Scientist: The starting design is an antibody Fv against a CZB domain-containing protein from Oceanimonas.

The target sequence is: MRQVIQRNAAVAFLEAVKLDHAVWKSDIYQRIEQQQFEQPVSTHTECRLGKWYYEGRGARLYSHLSSYRNLEGGHKRVHEQGALALTAFAAGEVEEGLACLQAMEAASLDVTRQLEALGGEAIDAA

The starting Fv is: VH: EVQLVESGGGLVQPGGSLRLSCAASGYTFKYVPIHWVRQAPGKGLEWIGGIYPKSGETIFSPKFKGRFTISADTSKNTAYLQMNSLRAEDTAVYYCARAYLGLILIYWGQGTLVTVSS VL: DIQMTQSPSSLSASVGDRVTITCRASSSSRLLDVHWYQQKPGKAPKLLIYSDDWLASGVPSRFSGSRSGTDFTLTISSLQPEDFATYYCQQSLEGVTFGQGTKVEIK

Predicted starting complex, target first:
């Protein structure tokens, strides 16, 4: 009973993080379309996954797992390349901006794969 | 294509003042941070501060806060470094640079020499 | 205040050599990023690598960056004649701090 509840909570968290990042990426695209470059976007330490990773349950429970450690690079890359895309489009550098968006999306897929692997790894370790 | 051109350097007496200009072209100036970095002869790089041109918001190295001011004129695509109460140790080449993510200095001007001497 | 300590301060090398320059941060924060610049005499610095290991546009693949804890490394896998220059690291977590530089000279 307790392990089933913990598994369901982990799955819900993974889905919430995916939704958060979909919304975050949508905001990047909308700002580019609307030429709105003045407001900062959240960094990888400021989002729900980042807080969980550096200050929350992730750091306490999973910091020894390979899937957990592998999250950091990709997650940082999503936020960094999204913010770089905004910088490039703000400067009128469209080709660089498009390259940054492509890098952001590739990193986002990697993060999703690592989160799914972490879910499996955390279940096996329990 | 992207150009940053510093000007306004020269010989100045100790205690004097000088305003440097950084003229930008080839990109959309108002949305891209500009930073000032100096280099004394034979020495390393030293960050002074930066500005976001549209808002005029600045950030400074604690060493220079109060002595130097940074401003921008978006109608002229130009940033300025106002230096007051100059000393011999302020002798340096002064660079402007535009930044990614606020602090990654991707494009640099060629610099302007300031000499503070009697 | 984050300090960046580069080593060595200078080195002599031949074309084709593998060159390694290290920059040590006074902060152990995992949020710290390091950027690398090349400067030739009489010229402005040029960005080589940002965010530890991301190659800037147009920079040859013989340049690479890495980190281990508070140690950040710039590597040139096979030194070319145009690579004789001074190299600086820079942190961007708390303002901007440069390392003191590493001069790479021809042997």
């Amino acid at each position: 009973m307790r392990q089933v509840i913990q598994r369901n909570a982990a799955v819900a968290f993974l889905e919430a993080v995916k939704l958060d990042h979909a919304v975050w990426k949508s905001d990047i695209y909308q700002r580019i379309e609307q030429q709105q470059f003045e407001q900062p976007v959240s960094t990888h330490t400021e989002c729900r996954l980042g807080k969980w990773y550096y200050e929350g349950r992730g750091a306490r429970l999973y910091s020894h797992l390979s899937s957990y450690r592998n999250l950091e690079g990709g997650h940082k890359r999503v936020h960094e390349q999204g913010a770089l895309a905004l910088t490039a489009f703000a400067a009128g550098e469209v080709e660089e901006g498009l390259a940054c968006l492509q890098a952001m999306e590739a990193a986002s897929l990697d993060v999703t794969r690592q989160l799914e692997a972490l879910g499996g790894e955390a279940i096996d370790a329990a | 294509e992207v150009q940053l051109v510093e000007s306004g350097g020269g010989l100045v007496q100790p205690g004097g003042s000088l305003r440097l200009s950084c003229a930008a072209s080839g990109y959309t100036f108002k949305y891209v941070p500009i930073h000032w970095v100096r280099q004394a002869p034979g020495k390393g790089l030293e960050w002074i501060g930066g500005i976001y041109p549209k808002s005029g918001e600045t950030i400074f190295s604690p060493k220079f806060k109060g002595r130097f001011t940074i401003s921008a004129d978006t109608s002229k695509n130009t940033a300025y470094l106002q230096m007051n109460s100059l000393r011999a140790e302020d002798t340096a080449v002064y660079y402007c640079a535009r930044a990614y993510l606020g602090l990654i200095l991707i494009y640099w001007g060629q610099g302007t020499l300031v000499t503070v001497s009697s | 205040d984050i300090q960046m300590t580069q080593s060595p301060s200078s080195l002599s090398a031949s074309v084709g050599d593998r060159v390694t320059i290290t920059c040590r941060a006074s902060s152990s924060s995992r949020l710290l990023d390091v950027h690398w610049y090349q400067q030739k005499p009489g010229k402005a610095p040029k960005l080589l690598i940002y965010s530890d290991d991301w190659l800037a546009s147009g920079v040859p693949s013989r340049f690479s960056g890495s980190r281990s804890g508070t140690d950040f490394t710039l590597t040139i896998s096979s030194l070319q004649p145009e690579d004789f220059a001074t190299y600086y690291c820079q942190q961007s977590l708390e303002g901007v701090t440069f390392g003191q530089g590493t001069k790479v000279e021809i042997k």

How does it sit?

Colleague: Every structure and outcome here is a computed prediction, not a measurement. Numbering runs sequentially along each chain.

Heavy-chain CDR-H1 gathers around target A91, with Y31 reaching target F37, E38 and A90. In CDR-H3, Y100 and L101 cover target L84, while R98 pairs with target E93. Light-chain L31 rests against target T45 and Y54, and S51 hydrogen-bonds to target E80. Light-chain R30, D33 and D53 form salt bridges with the target's helical residues E72, K76 and R77, respectively.

Scientist: What do you predict for heavy-chain R98Q?

Colleague: Probably weaker engagement, so the starting design remains the incumbent. Neutral glutamine cannot keep the salt bridge to target E93, a likely cause, although the mutant cannot be placed reliably on the target.

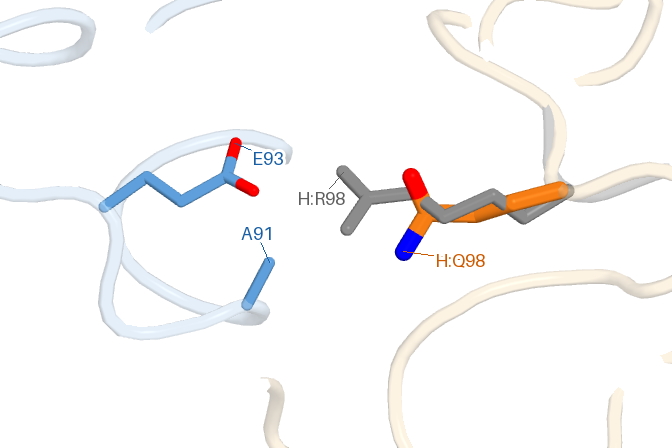
Heavy-chain R98Q is overlaid on the earlier pose, with the old side chain gray, the new one orange, and target A91 and E93 blue. Each close-up shows one of several predicted models, with close polar atoms joined by dashes; only those that persist from model to model count as bonds in the text.

Scientist: Consider heavy-chain Y27P+Y100D with light-chain L31S. Does that raise, lower or preserve binding?

Colleague: Lowers it, by prediction. The original residues touch target A91, L84 and T87, and T45 and Y54, respectively; the mutant's placement is uncertain. Smaller side chains may give up that packing, but no single mutation can be blamed.

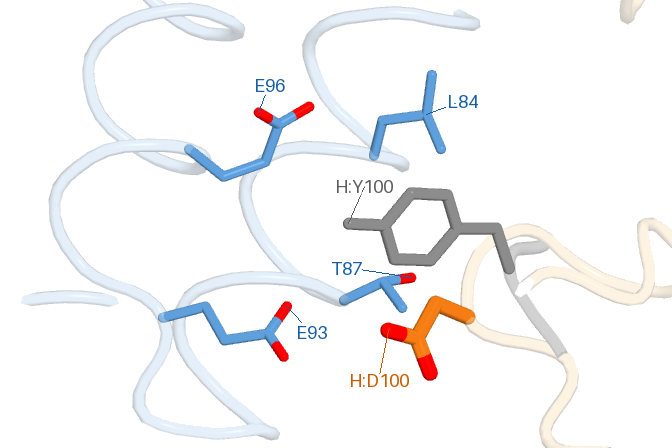
Heavy-chain Y100D is overlaid on the earlier pose beside target L84, T87, E93 and E96.

Scientist: Does heavy-chain T28S+Y100W with light-chain L31M help or hurt?

Colleague: It is predicted to hurt, and no dependable pose emerges. These substitutions look conservative, yet tryptophan lacks the hydroxyl that tyrosine offers target E93. Packing at target A91, T45 and Y54 could also suffer, so the cause is unresolved.

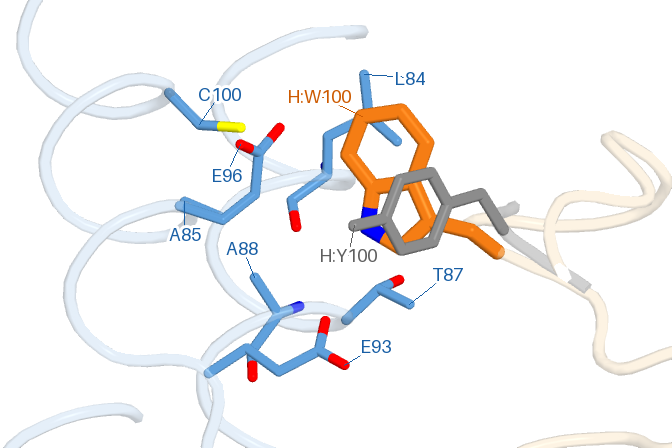
Heavy-chain Y100W is overlaid on the earlier pose near target L84, T87, E93 and E96.

Scientist: What should light-chain D53T do to engagement?

Colleague: Probably little, and the incumbent stays. This CDR-L2 aspartate pairs with target R77, whereas threonine finds no lasting partner. That salt bridge appears dispensable.

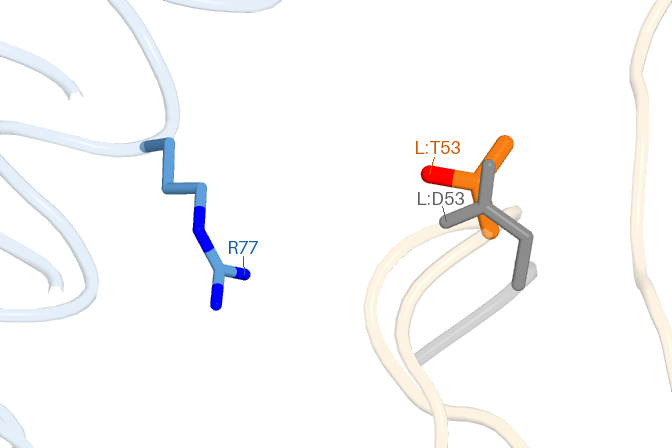
Light-chain D53T is shown with target R77.

Scientist: Does heavy-chain T28K raise, lower or preserve binding?

Colleague: Preserves it in the model, so threonine stays. The hydrogen bond to target A91 joins backbone to backbone, which probably explains why it survives. Lysine adds contact with target G92. Meanwhile, heavy-chain Y31 leaves target F37, and heavy-chain Y100 leaves target T87 and switches its hydrogen bond from target E93 to E96.

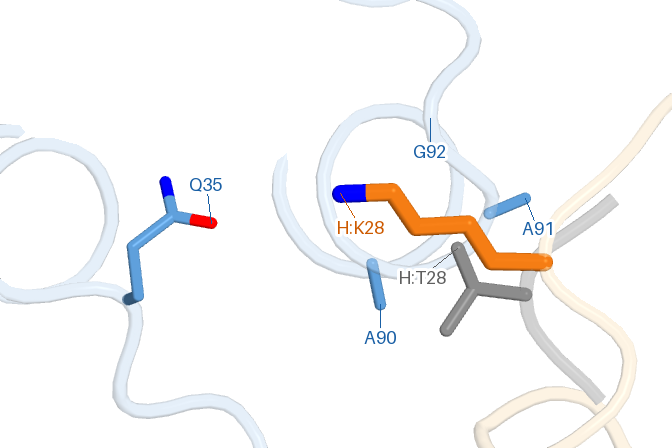
Heavy-chain T28K is shown with target Q35, A90, A91 and G92.

Scientist: Does heavy-chain Y31I help or hurt?

Colleague: It hurts predicted binding and leaves the pose uncertain. Tyrosine spans target F37, E38 and A90, and the shorter, branched isoleucine may be a poor substitute for its flat ring.

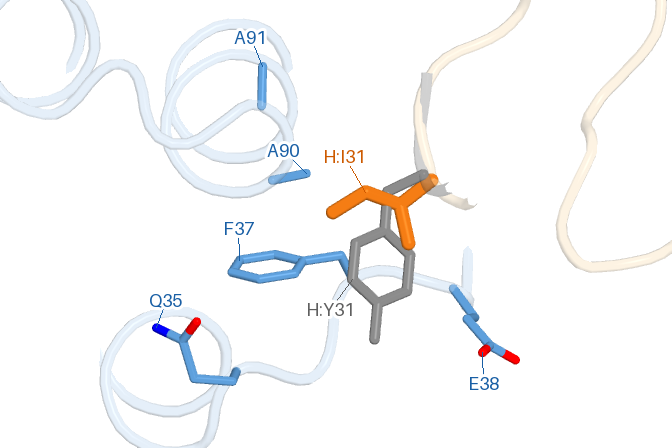
Heavy-chain Y31I is overlaid on the earlier pose near target F37, E38 and A90.

Scientist: Predict the consequence of heavy-chain I106A with light-chain L31F+A56L.

Colleague: Probably stronger engagement, making this the incumbent. Phenylalanine keeps leucine's contacts with target T45 and Y54, while the other two positions have no consistent target contact before or after. Heavy-chain Y100 loses target T87 and trades target E93 for E96. These contacts do not clearly explain the gain, and the credit cannot be divided.

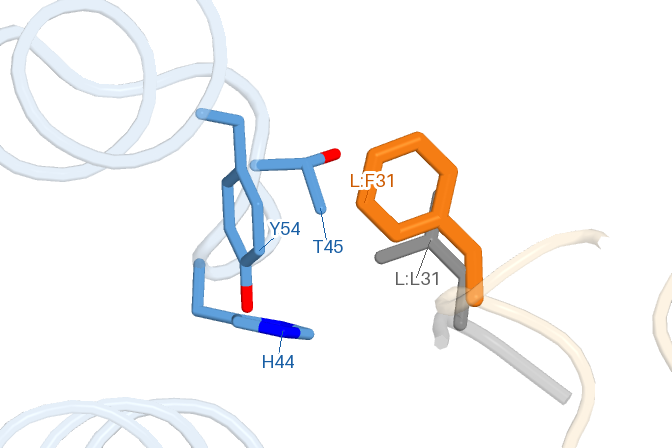
Light-chain L31F is shown with target H44, T45 and Y54.

Scientist: Consider heavy-chain T28W on that incumbent. Which way does binding go?

Colleague: Sharply down, in the prediction. Threonine sits against target A91, but the mutant has no trustworthy placement. Since flexible lysine is tolerated in the starting design, the trouble may be tryptophan's rigid bulk beside the backbone hydrogen bond.

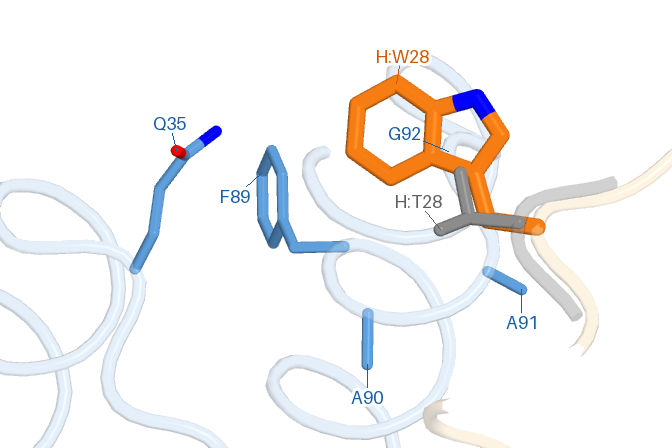
Heavy-chain T28W is shown with target Q35, F89, A90, A91 and G92.

Scientist: Does heavy-chain T28S+V32D with light-chain F31G help or hurt?

Colleague: It is predicted to hurt badly, with the pose unresolved. Aspartate puts a charge where valine meets the methyl group of target A91, serine trims another contact with that alanine, and glycine removes the ring lying against target T45 and Y54. Any of these could contribute.

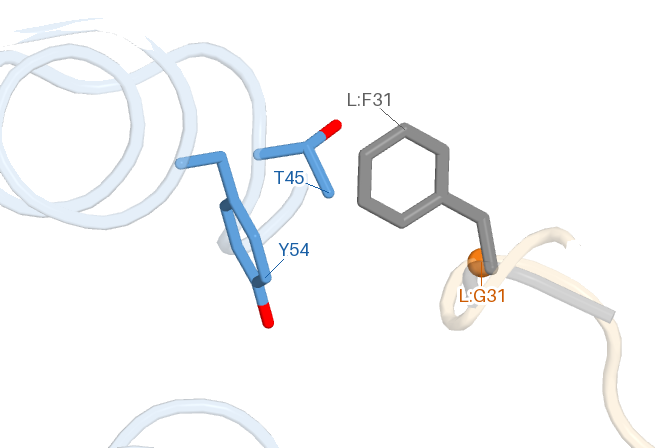
Light-chain F31G is overlaid on the earlier pose beside target T45 and Y54.

Scientist: What do you expect from light-chain F31K?

Colleague: Probably stronger engagement, and it becomes the incumbent. Lysine keeps target T45, gives up Y54 and forms a salt bridge with target E55. Its hydrocarbon stem and charged tip may suit a surface with an acid nearby. Elsewhere, light-chain D52 gains a salt bridge to target K76, and heavy-chain Y100 loses its bond to target E96.

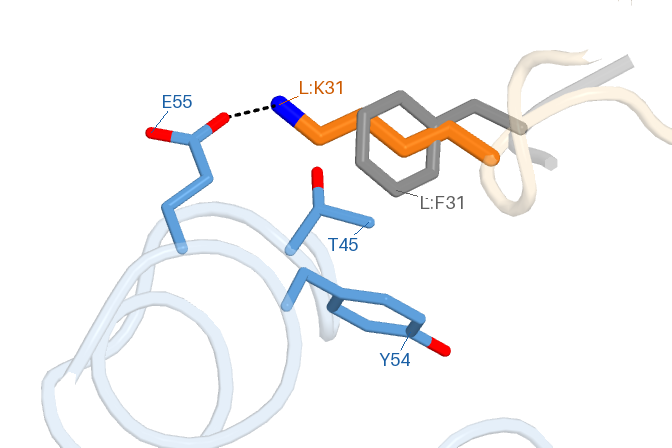
Light-chain F31K is shown with target T45, Y54 and E55.

Scientist: Consider heavy-chain T28I. Does it raise, lower or preserve binding?

Colleague: Predicted binding is about the same, so the incumbent holds. Isoleucine retains the backbone bond and packing with target A91 and adds contact with G92. Threonine's hydroxyl seems unnecessary.

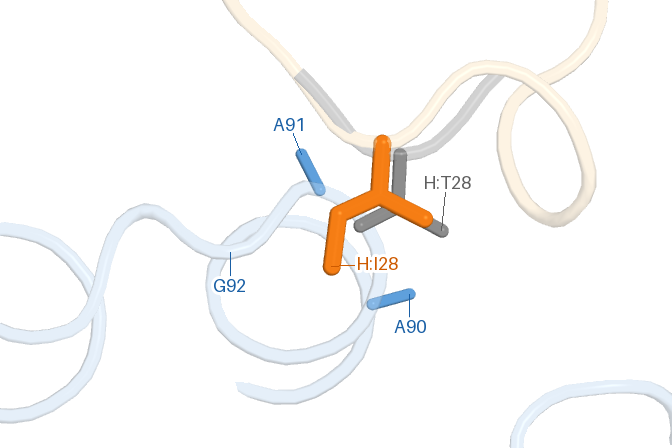
Heavy-chain T28I is shown with target A90, A91 and G92.

Scientist: Does heavy-chain Y31H with light-chain W54Q help or hurt?

Colleague: Helps, by prediction, and both mutations carry forward. Histidine keeps a ring against target F37 and A90 but releases E38. Glutamine only grazes target R77 and E80, where tryptophan lies against R77.

Target E38 exchanges its salt bridge and packing with heavy-chain K54 for a hydrogen bond with heavy-chain S55, and comes near the like-charged heavy-chain E57. Heavy-chain V32 also gains target A90. Neither mutation is tested alone, so either could drive the gain.

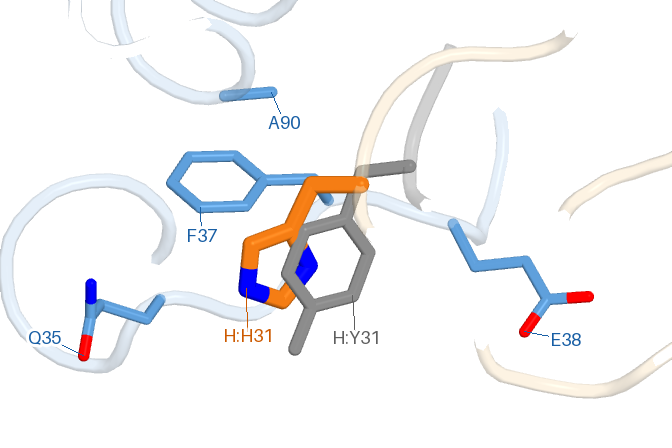
Heavy-chain Y31H is shown with target Q35, F37, E38 and A90.

Scientist: Predict the consequence of light-chain S51N.

Colleague: Probably much weaker engagement. Yet asparagine hydrogen-bonds to target E80 as serine does, and target E38 returns from heavy-chain S55 to K54. The contacts do not account for so large a loss.

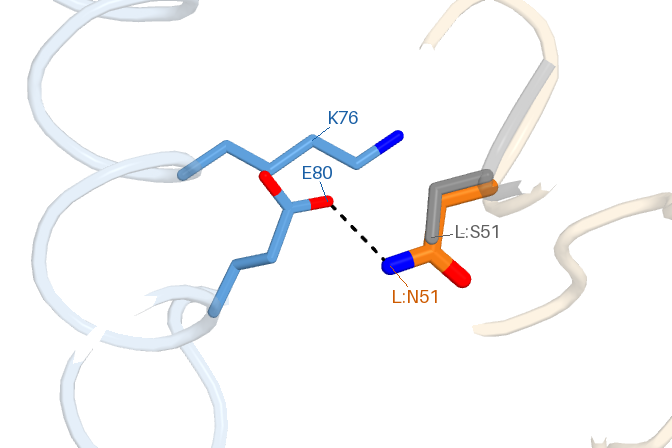
Light-chain S51N is shown with target K76 and E80.

Scientist: Consider light-chain K31L, which restores the starting residue. What happens to binding?

Colleague: Modelled binding falls steeply, and no reliable pose remains. In this incumbent, lysine touches target T45 but no longer shows the E55 salt bridge, so that pair cannot simply be the explanation. Its charge may help more diffusely.

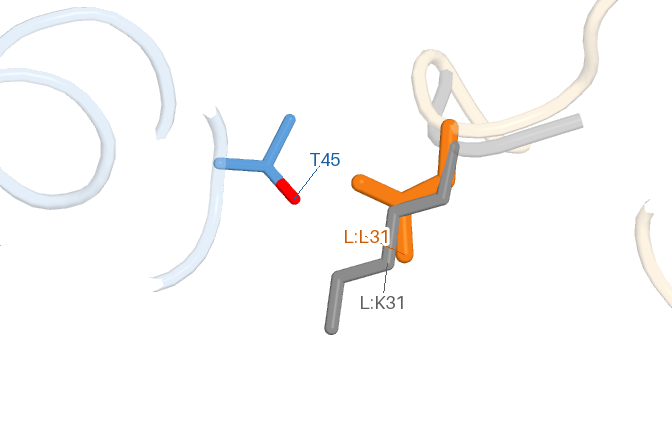
Light-chain K31L is shown with target T45.

Scientist: Does light-chain S51A help or hurt?

Colleague: It is expected to hurt greatly. Alanine loses the hydrogen bond and merely brushes target K76 and E80, while light-chain Y50 also loses contact with E80. Taken with asparagine, this suggests the position needs both small size and a hydrogen-bonding group.

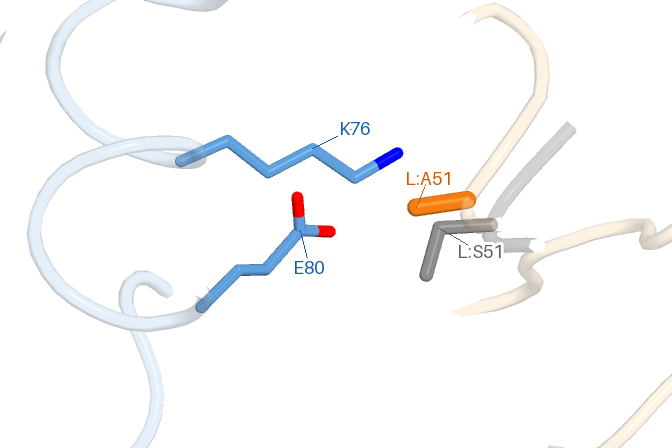
Light-chain S51A is shown with target K76 and E80.

Scientist: Which design comes out best?

Colleague: The one carrying heavy-chain Y31H+I106A and light-chain L31K+W54Q+A56L. Its predicted binding is far better than the starting design's, with moderate confidence in the interface.

Its sequence is: VH: EVQLVESGGGLVQPGGSLRLSCAASGYTFKHVPIHWVRQAPGKGLEWIGGIYPKSGETIFSPKFKGRFTISADTSKNTAYLQMNSLRAEDTAVYYCARAYLGLILAYWGQGTLVTVSS VL: DIQMTQSPSSLSASVGDRVTITCRASSSSRKLDVHWYQQKPGKAPKLLIYSDDQLLSGVPSRFSGSRSGTDFTLTISSLQPEDFATYYCQQSLEGVTFGQGTKVEIK

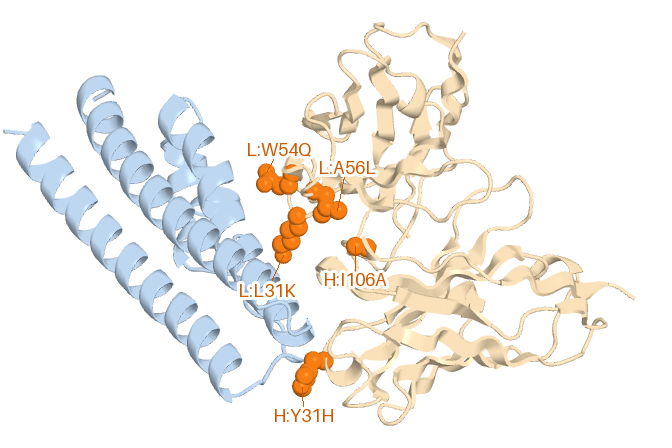
The final complex shows the target in pale blue and the binder in pale orange, with side chains that differ from the start as orange spheres.

Scientist: So what does this target want from a binder?

Colleague: On the light chain, the predictions favor serine at 51 against target E80, and lysine over leucine or phenylalanine at 31 beside target T45. On the heavy chain, they favor arginine at 98 for target E93 and, apparently, a flat ring at 31 against target F37 and A90. Heavy-chain 28 bonds to target A91 through its backbone and accepts threonine, lysine or isoleucine.

The modelled interface also places heavy-chain Y27, V32, Y100 and L101 over the target's nonpolar A83, L84, A90 and A91. Light-chain R30 pairs with target E72, and light-chain D33 and D52 with target K76, though none of these positions is tested alone.

The predictions argue against glutamine at heavy-chain 98 and isoleucine at heavy-chain 31. Among single mutations, they weigh most strongly against tryptophan at heavy-chain 28, a return to leucine at light-chain 31, and alanine or asparagine at light-chain 51.